User: The target is a thioesterase from Verrucomicrobiota, possibly just one domain of it: MRETALDYFESNRTIFESEMDVRPDDIDMFQHVHASKYQDYVLAARFDQMKRCYGISMEAFMEKGLGWFVRDFSIEYKRSLGLGDRFKVKTWIQDFFRTGVCVHFEIIRKTSDKLCCKGKSHYTMISLTTQRPEPIPEWVLEKYRI

The starting design is a 73-residue minibinder: GPTLEDLLEEAKKDPEYREFADFLERIAEEKEKGNPEKAEEILKEAPKVMMEKRILGNFLVLFYGAAKRYINQ

A model of the two together, with the target as the first chain:
Amino acid sequence: MRETALDYFESNRTIFESEMDVRPDDIDMFQHVHASKYQDYVLAARFDQMKRCYGISMEAFMEKGLGWFVRDFSIEYKRSLGLGDRFKVKTWIQDFFRTGVCVHFEIIRKTSDKLCCKGKSHYTMISLTTQRPEPIPEWVLEKYRI
Amino acid sequence: GPTLEDLLEEAKKDPEYREFADFLERIAEEKEKGNPEKAEEILKEAPKVMMEKRILGNFLVLFYGAAKRYINQ
């Protein structure tokens, strides 16, 4: 379920980055990364950036009974990654909603600086107890609107 | 949503999830022994375990909800 975007833009939609390597387990028989692994890269980057860049780890959310639920994921593939590649996952919060955020992302091969894919994903804040959407708390918004 | 038992059965089918399945079994065992506080303590370690094993996405949210419901029944 999508809500109308809220005007929380006192932030500059700061772009954060995480660097990763292609793992052997990510590769199909044609020596390129399975399409399904790109979402895993984005999620891993968000876990890293939540703690390192925004200052709220996934563990901290869960200790307060909150979690982030992926509502959707859309991706446009431009160039494949292969064995031996290093890449960057760039993400930023594009929009805030009462109970969620829209995160945009780009994945860039380090050696060539070429865009491999781009897209967006919506995440809803969920109460772990009720499994229902929760308004994003102010203490989270204070950390997230940058 | 899925029960803890549903998630445990799915986790056991995939070798990459085997260590996590053992983690889930520990929670169930403590609850069955009448130690819900211990089960809760074990559950609080779930995010670290999942990040270490790259078990990402909605499985974490679904699992945590299912485990909380199981502990509280």

How does it sit?

Model: All structures and outcomes here come from prediction, not experiment. The binder's fourth helix supplies much of the interface. Its N58 lies against target strand residues F69 and V70, hydrogen-bonding to the V70 backbone, while V61 and L62 also rest on F69. Binder L60 meets target M58 and M62, and Y64 meets target M62 and L128.

From the third helix, P47 touches target E59 and M62, and M51 touches target F47. In the binder's following loop, L56 sits against target D40, L43 and A44, and R54 lies near the like-charged target R23.

User: What does M51F/R69Q do?

Model: It is predicted to be neutral, so the starting design remains the parent. Phenylalanine keeps methionine's hydrophobic contact with target F47, and neither side chain at binder position 69 engages the target steadily.

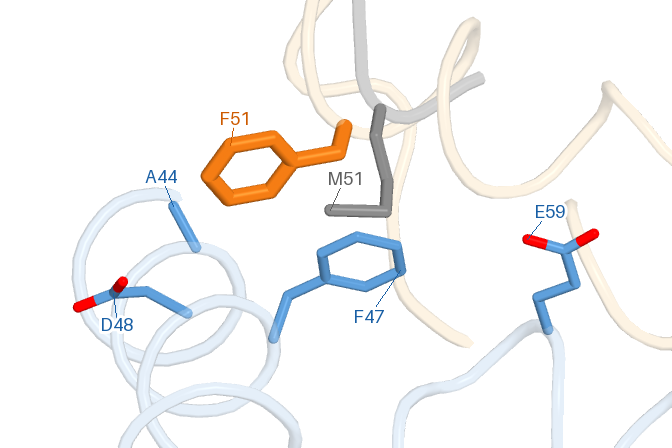
Binder M51F near target F47 and E59, with the old side chain gray, the new one orange and target residues blue. The close-ups each come from a single predicted structure, whose polar contacts are dashed; the text counts only contacts that most of the models share.

User: And V61R/R69E?

Model: The calculation disfavors it, and no reliable binding mode emerges. Binder V61 rests on target F69, where a long, charged arginine may fit poorly, though the charge reversal in R69E could also matter.

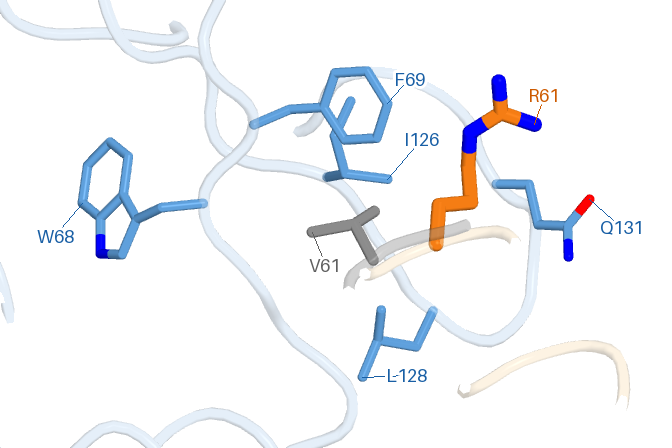
Binder V61R near target W68, F69 and L128.

User: How about N58D/L60Y?

Model: This variant is predicted to be harmful, and its placement is uncertain. Aspartate lacks the amide NH₂ that binder N58 may donate to the target V70 backbone, and tyrosine could crowd the target methionines beside L60.

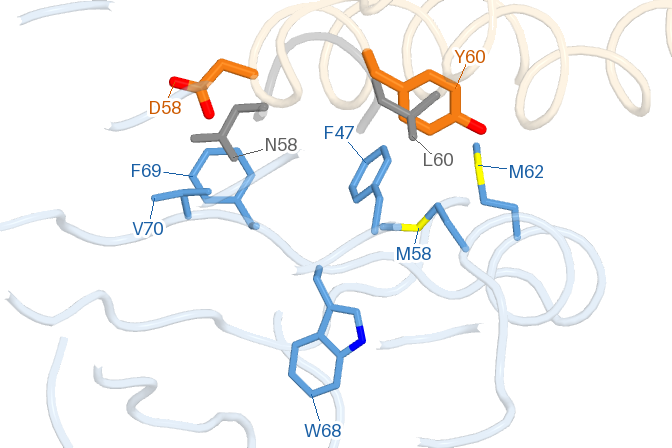
Binder N58D/L60Y laid onto the parent's pose, near target M58, M62, F69 and V70.

User: What about L7V/L62N?

Model: It is strongly favored by the calculation and becomes the parent. Position 7, in the binder's first helix, has no steady target contact either way, and N62 only grazes the target F69 that leucine lay against. Elsewhere, binder M51 gains target M58 and E59, R69 gains a hydrogen bond to the target L128 backbone, and P47 leaves target E59. A smaller, polar residue at 62 may let the binder settle differently, but the two mutations' effects cannot be separated.

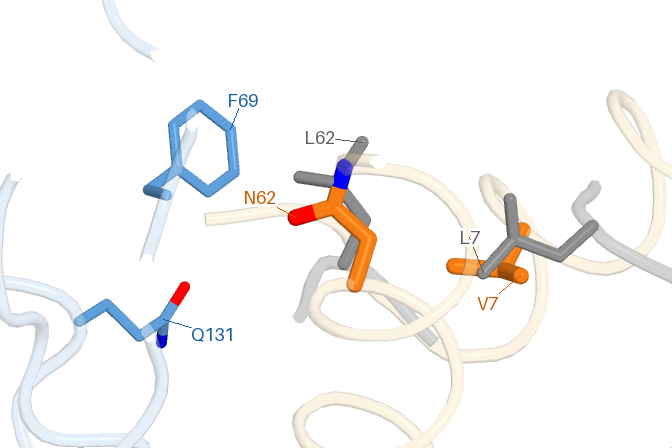
Binder L7V/L62N, with target F69 and Q131.

User: How does G1K/N58R fare?

Model: The prediction is strongly deleterious, with no dependable docking. In the parent, binder G1 hydrogen-bonds through its backbone to target Q131, which lysine could in principle also do. Arginine, however, may be too long to reproduce N58's bond to target V70.

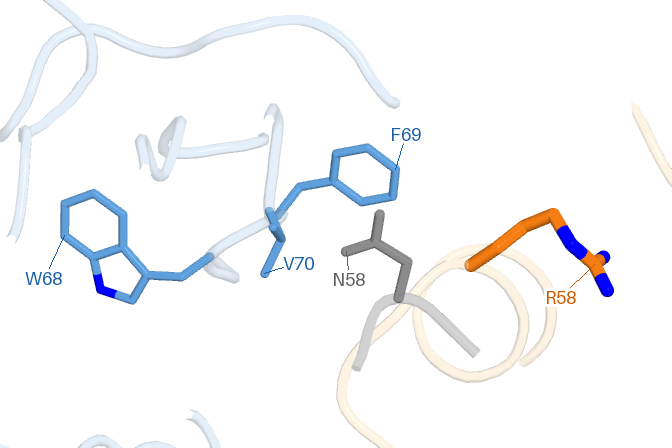
Binder N58R near target W68, F69 and V70.

User: And L56I/L60Q?

Model: The calculation strongly disfavors it and cannot place it reliably. Binder L56 now contacts target L43, A44 and F47, while L60 contacts target F47 and M62. Altered branching at 56 or polarity at 60 could disrupt this hydrophobic cluster.

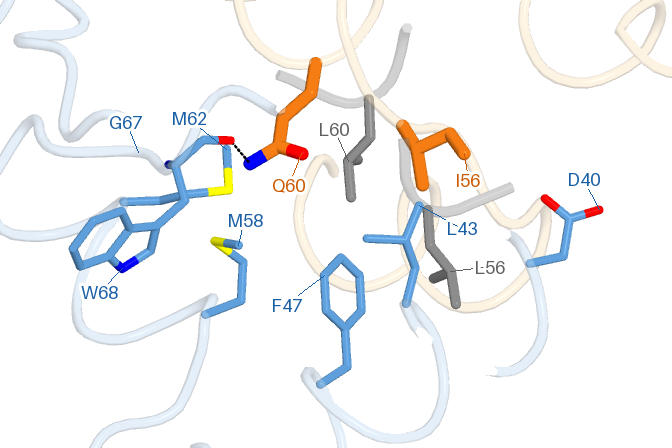
Binder L56I/L60Q near target L43, F47 and M62.

User: What happens with G57A/N58Y?

Model: It is predicted to be very harmful, leaving the binding mode unresolved. Binder G57 brushes target L43 from the loop, where even a methyl group might restrict the backbone. Tyrosine also replaces the compact amide beside target V70 with a bulky ring.

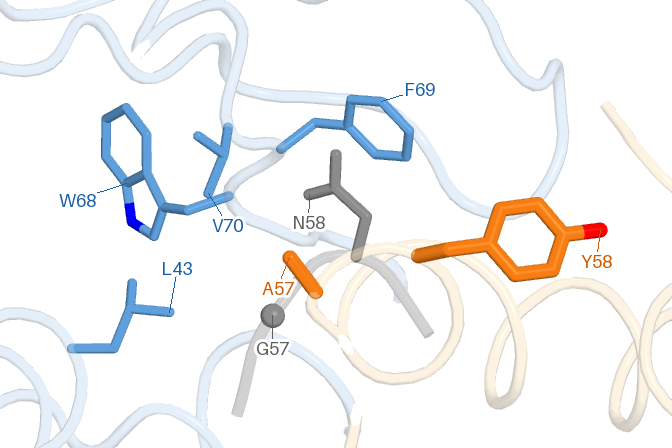
Binder G57A/N58Y laid onto the parent's pose, near target L43, F69 and V70.

User: Y64L/R69N?

Model: This one is disfavored by the calculation. Binder L64 retains tyrosine's partners, target M62 and L128. N69 bonds to the target T129 backbone, whereas arginine bonds to that of L128 and touches Q131. Binder P47 and E52 gain contacts, but M51 loses target M58 and E59, and L60 loses target F47. The shorter side chains may shift the binder into a poorer fit.

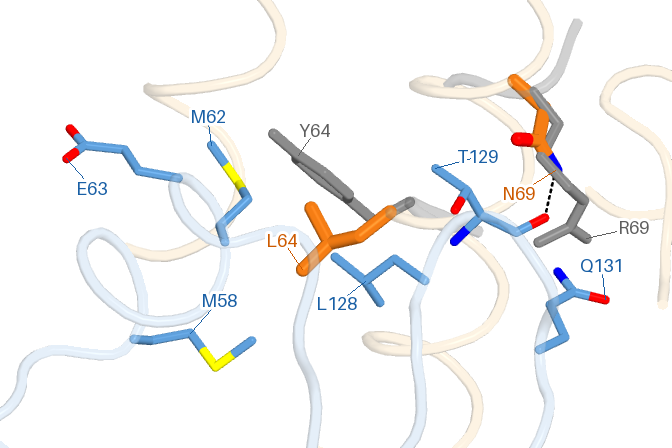
Binder Y64L/R69N near target M62, L128, T129 and Q131.

User: What does G1Q/M51W give?

Model: A strongly deleterious prediction, without a credible complex. Binder M51 fits among target F47, M58 and E59, where rigid tryptophan may be too large. The mutation beside target Q131 could contribute too.

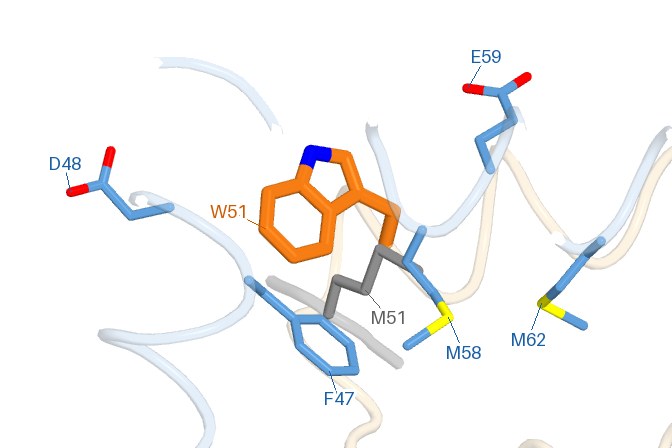
Binder M51W near target F47, M58 and E59.

User: And M51I/Y64F?

Model: It is predicted to be very harmful. Binder I51 keeps target F47 and E59 but no longer reaches M58. F64 still meets target M62 and L128, without tyrosine's hydroxyl. These modest changes do not readily explain so large a drop.

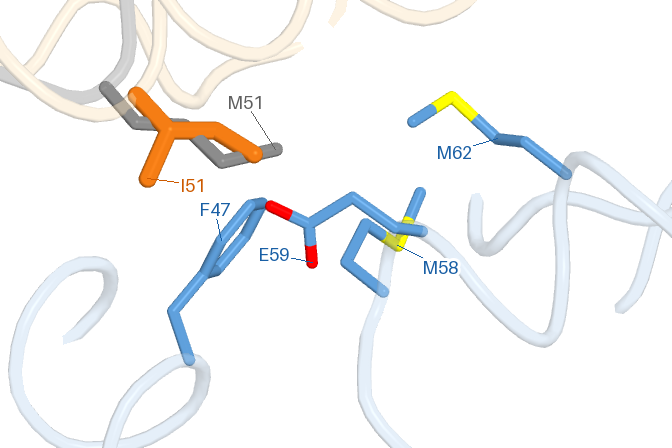
Binder M51I near target F47, M58, E59 and M62.

User: How about E52S/R69F?

Model: The calculation weighs heavily against it and finds no convincing placement. Phenylalanine cannot make binder R69's side-chain hydrogen bond to target L128. Serine removes a negative charge near target R23, although binder E52 makes only glancing contact there.

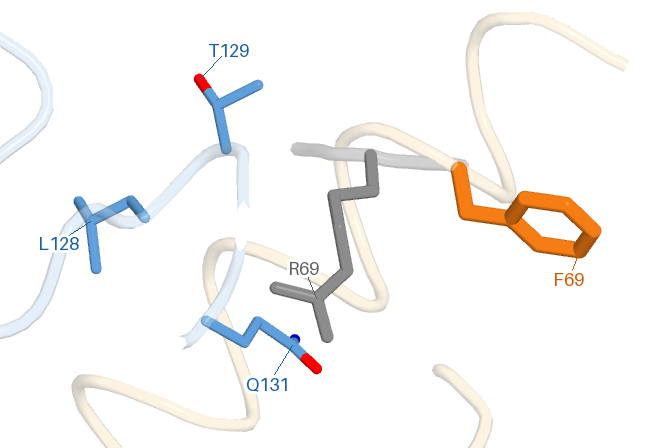
Binder R69F near target L128, T129 and Q131.

User: What about G1L/N62P?

Model: It is predicted to be highly deleterious, and its docking is uncertain. Binder N62 hardly contacts target F69, but proline lacks a backbone NH and may distort the fourth helix. Leucine also adds bulk near target Q131.

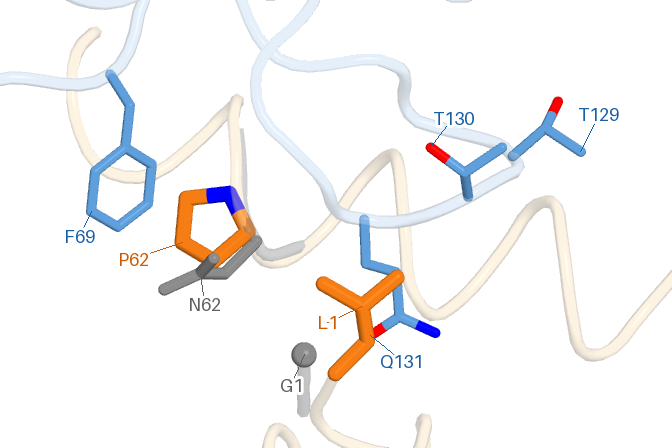
Binder G1L/N62P laid onto the parent's pose, near target F69 and Q131.

User: And N62W/Y64I?

Model: This variant is strongly disfavored. Binder W62 restores packing on target F69, and I64 keeps target M62 and L128. Binder P47 gains target F47, M58 and E59, while M51 loses the latter two and L60 loses F47. Much the same exchange accompanies Y64L/R69N, suggesting that the binder is better seated with M51 on this patch.

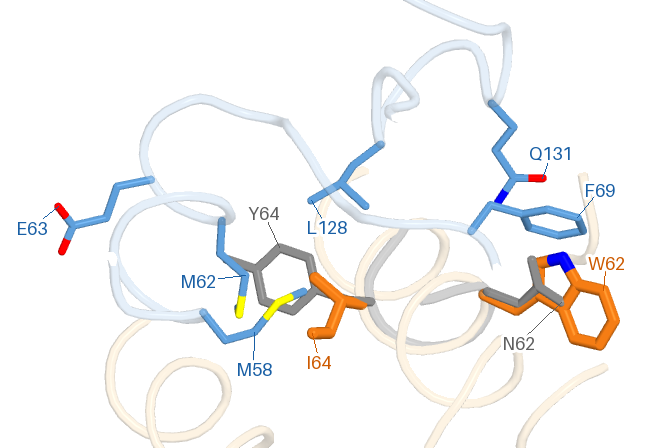
Binder N62W/Y64I near target M62, F69 and L128.

User: What does M51F/L60I do?

Model: The prediction is very harmful, with no trustworthy binding mode. M51F appears in an earlier neutral variant, which casts suspicion on isoleucine replacing binder L60 against target F47 and M62. However, M51 also reaches target M58 and E59 in this parent, so a ring may now fit less well.

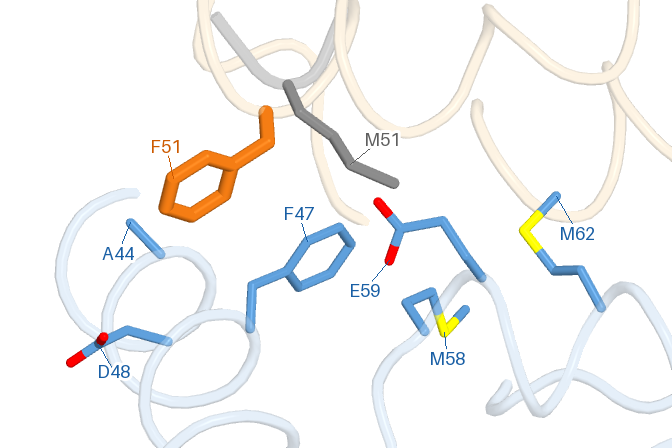
Binder M51F near target F47, M58 and E59.

User: How does E16R/P47A fare?

Model: It is predicted to be beneficial and becomes the parent. Binder loop position 16 has no steady target contact before or after, and A47 gives up proline's faint touch on target M62. Contacts do not explain the gain, though alanine may suit the third helix better.

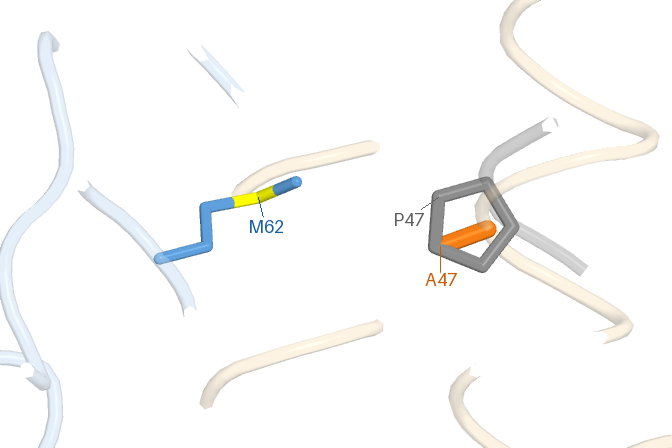
Binder P47A near target M62.

User: And L56V/N58L?

Model: The calculation strongly disfavors it, and no clear placement results. Valine shortens binder L56's reach toward target L43, A44 and F47, while leucine cannot make N58's side-chain bond to target V70. Either could be responsible.

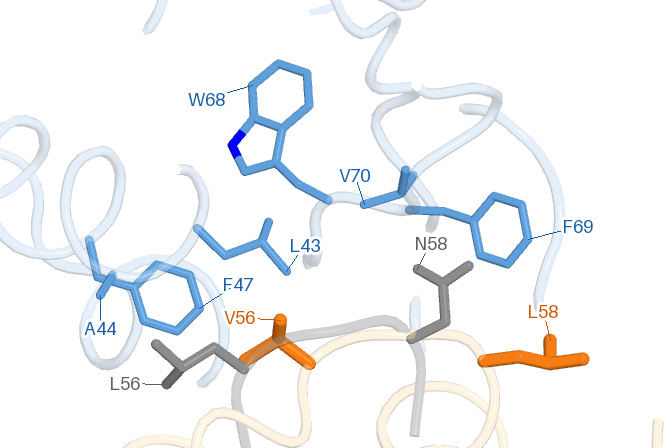
Binder L56V/N58L near target L43, F47, F69 and V70.

User: What about G1S/K68L?

Model: It is predicted to be helpful and is carried forward as the parent. Binder S1 rests against target Q131, which glycine only skims by this stage. In the fourth helix, L68 lightly touches target L128 and T129, where lysine has no steady contact. Either small addition may help secure this edge of the interface.

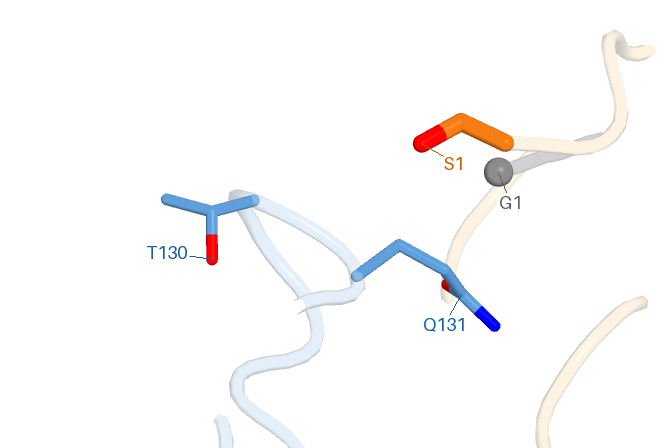
Binder G1S near target T130 and Q131.

User: And R54N/L56S?

Model: That is predicted to be strongly deleterious. Binder N54 removes the like-charge pairing with target R23, but also loses arginine's packing on R23 and A44. S56 keeps only target F47, giving up L43 and A44. The lost packing probably outweighs any electrostatic relief.

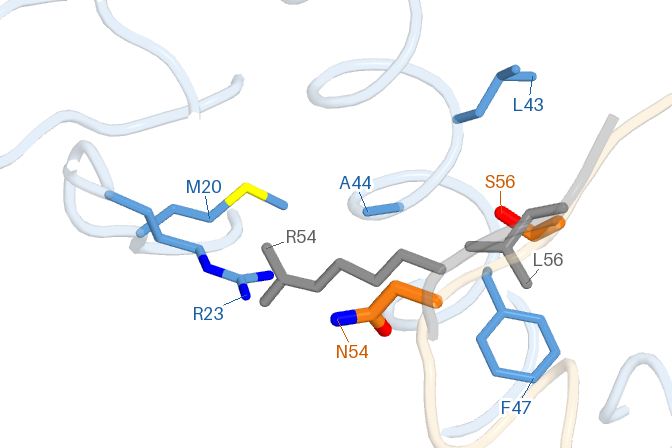
Binder R54N/L56S near target R23, L43, A44 and F47.

User: Which design comes out best, and what does this target want?

Model: The best carries G1S/L7V/E16R/P47A/L62N/K68L, and the calculation strongly favors it over the start, with a confidently modelled interface: SPTLEDVLEEAKKDPRYREFADFLERIAEEKEKGNPEKAEEILKEAAKVMMEKRILGNFLVNFYGAALRYINQ

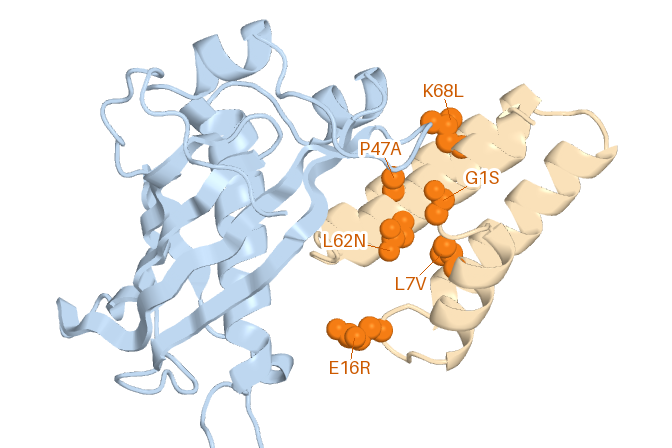
The final complex, with the target pale blue, the binder pale orange and side chains differing from the start as orange spheres.

The predictions favor a hydrophobic center on the binder: flexible methionine at 51 against target F47, M58, E59 and M62, leucine at 56 against target L43, A44 and F47, and leucine at 60 against target M62. Binder V61 covers target F69, and Y64 spans target M62 and L128.

Around this center, they favor specific hydrogen bonds: binder N58 to the target V70 backbone, N62 to target Q131, and R69 to both Q131 and the target L128 backbone. Small serine at binder position 1 suits the Q131 edge, and R54 supplies packing despite the nearby target R23.

Because every variant pairs two mutations, these preferences are inferences. The predictions argue against replacing binder N58, L56, L60 or Y64, even with similar residues, and against tryptophan at 51, arginine at 61, or proline or tryptophan at 62.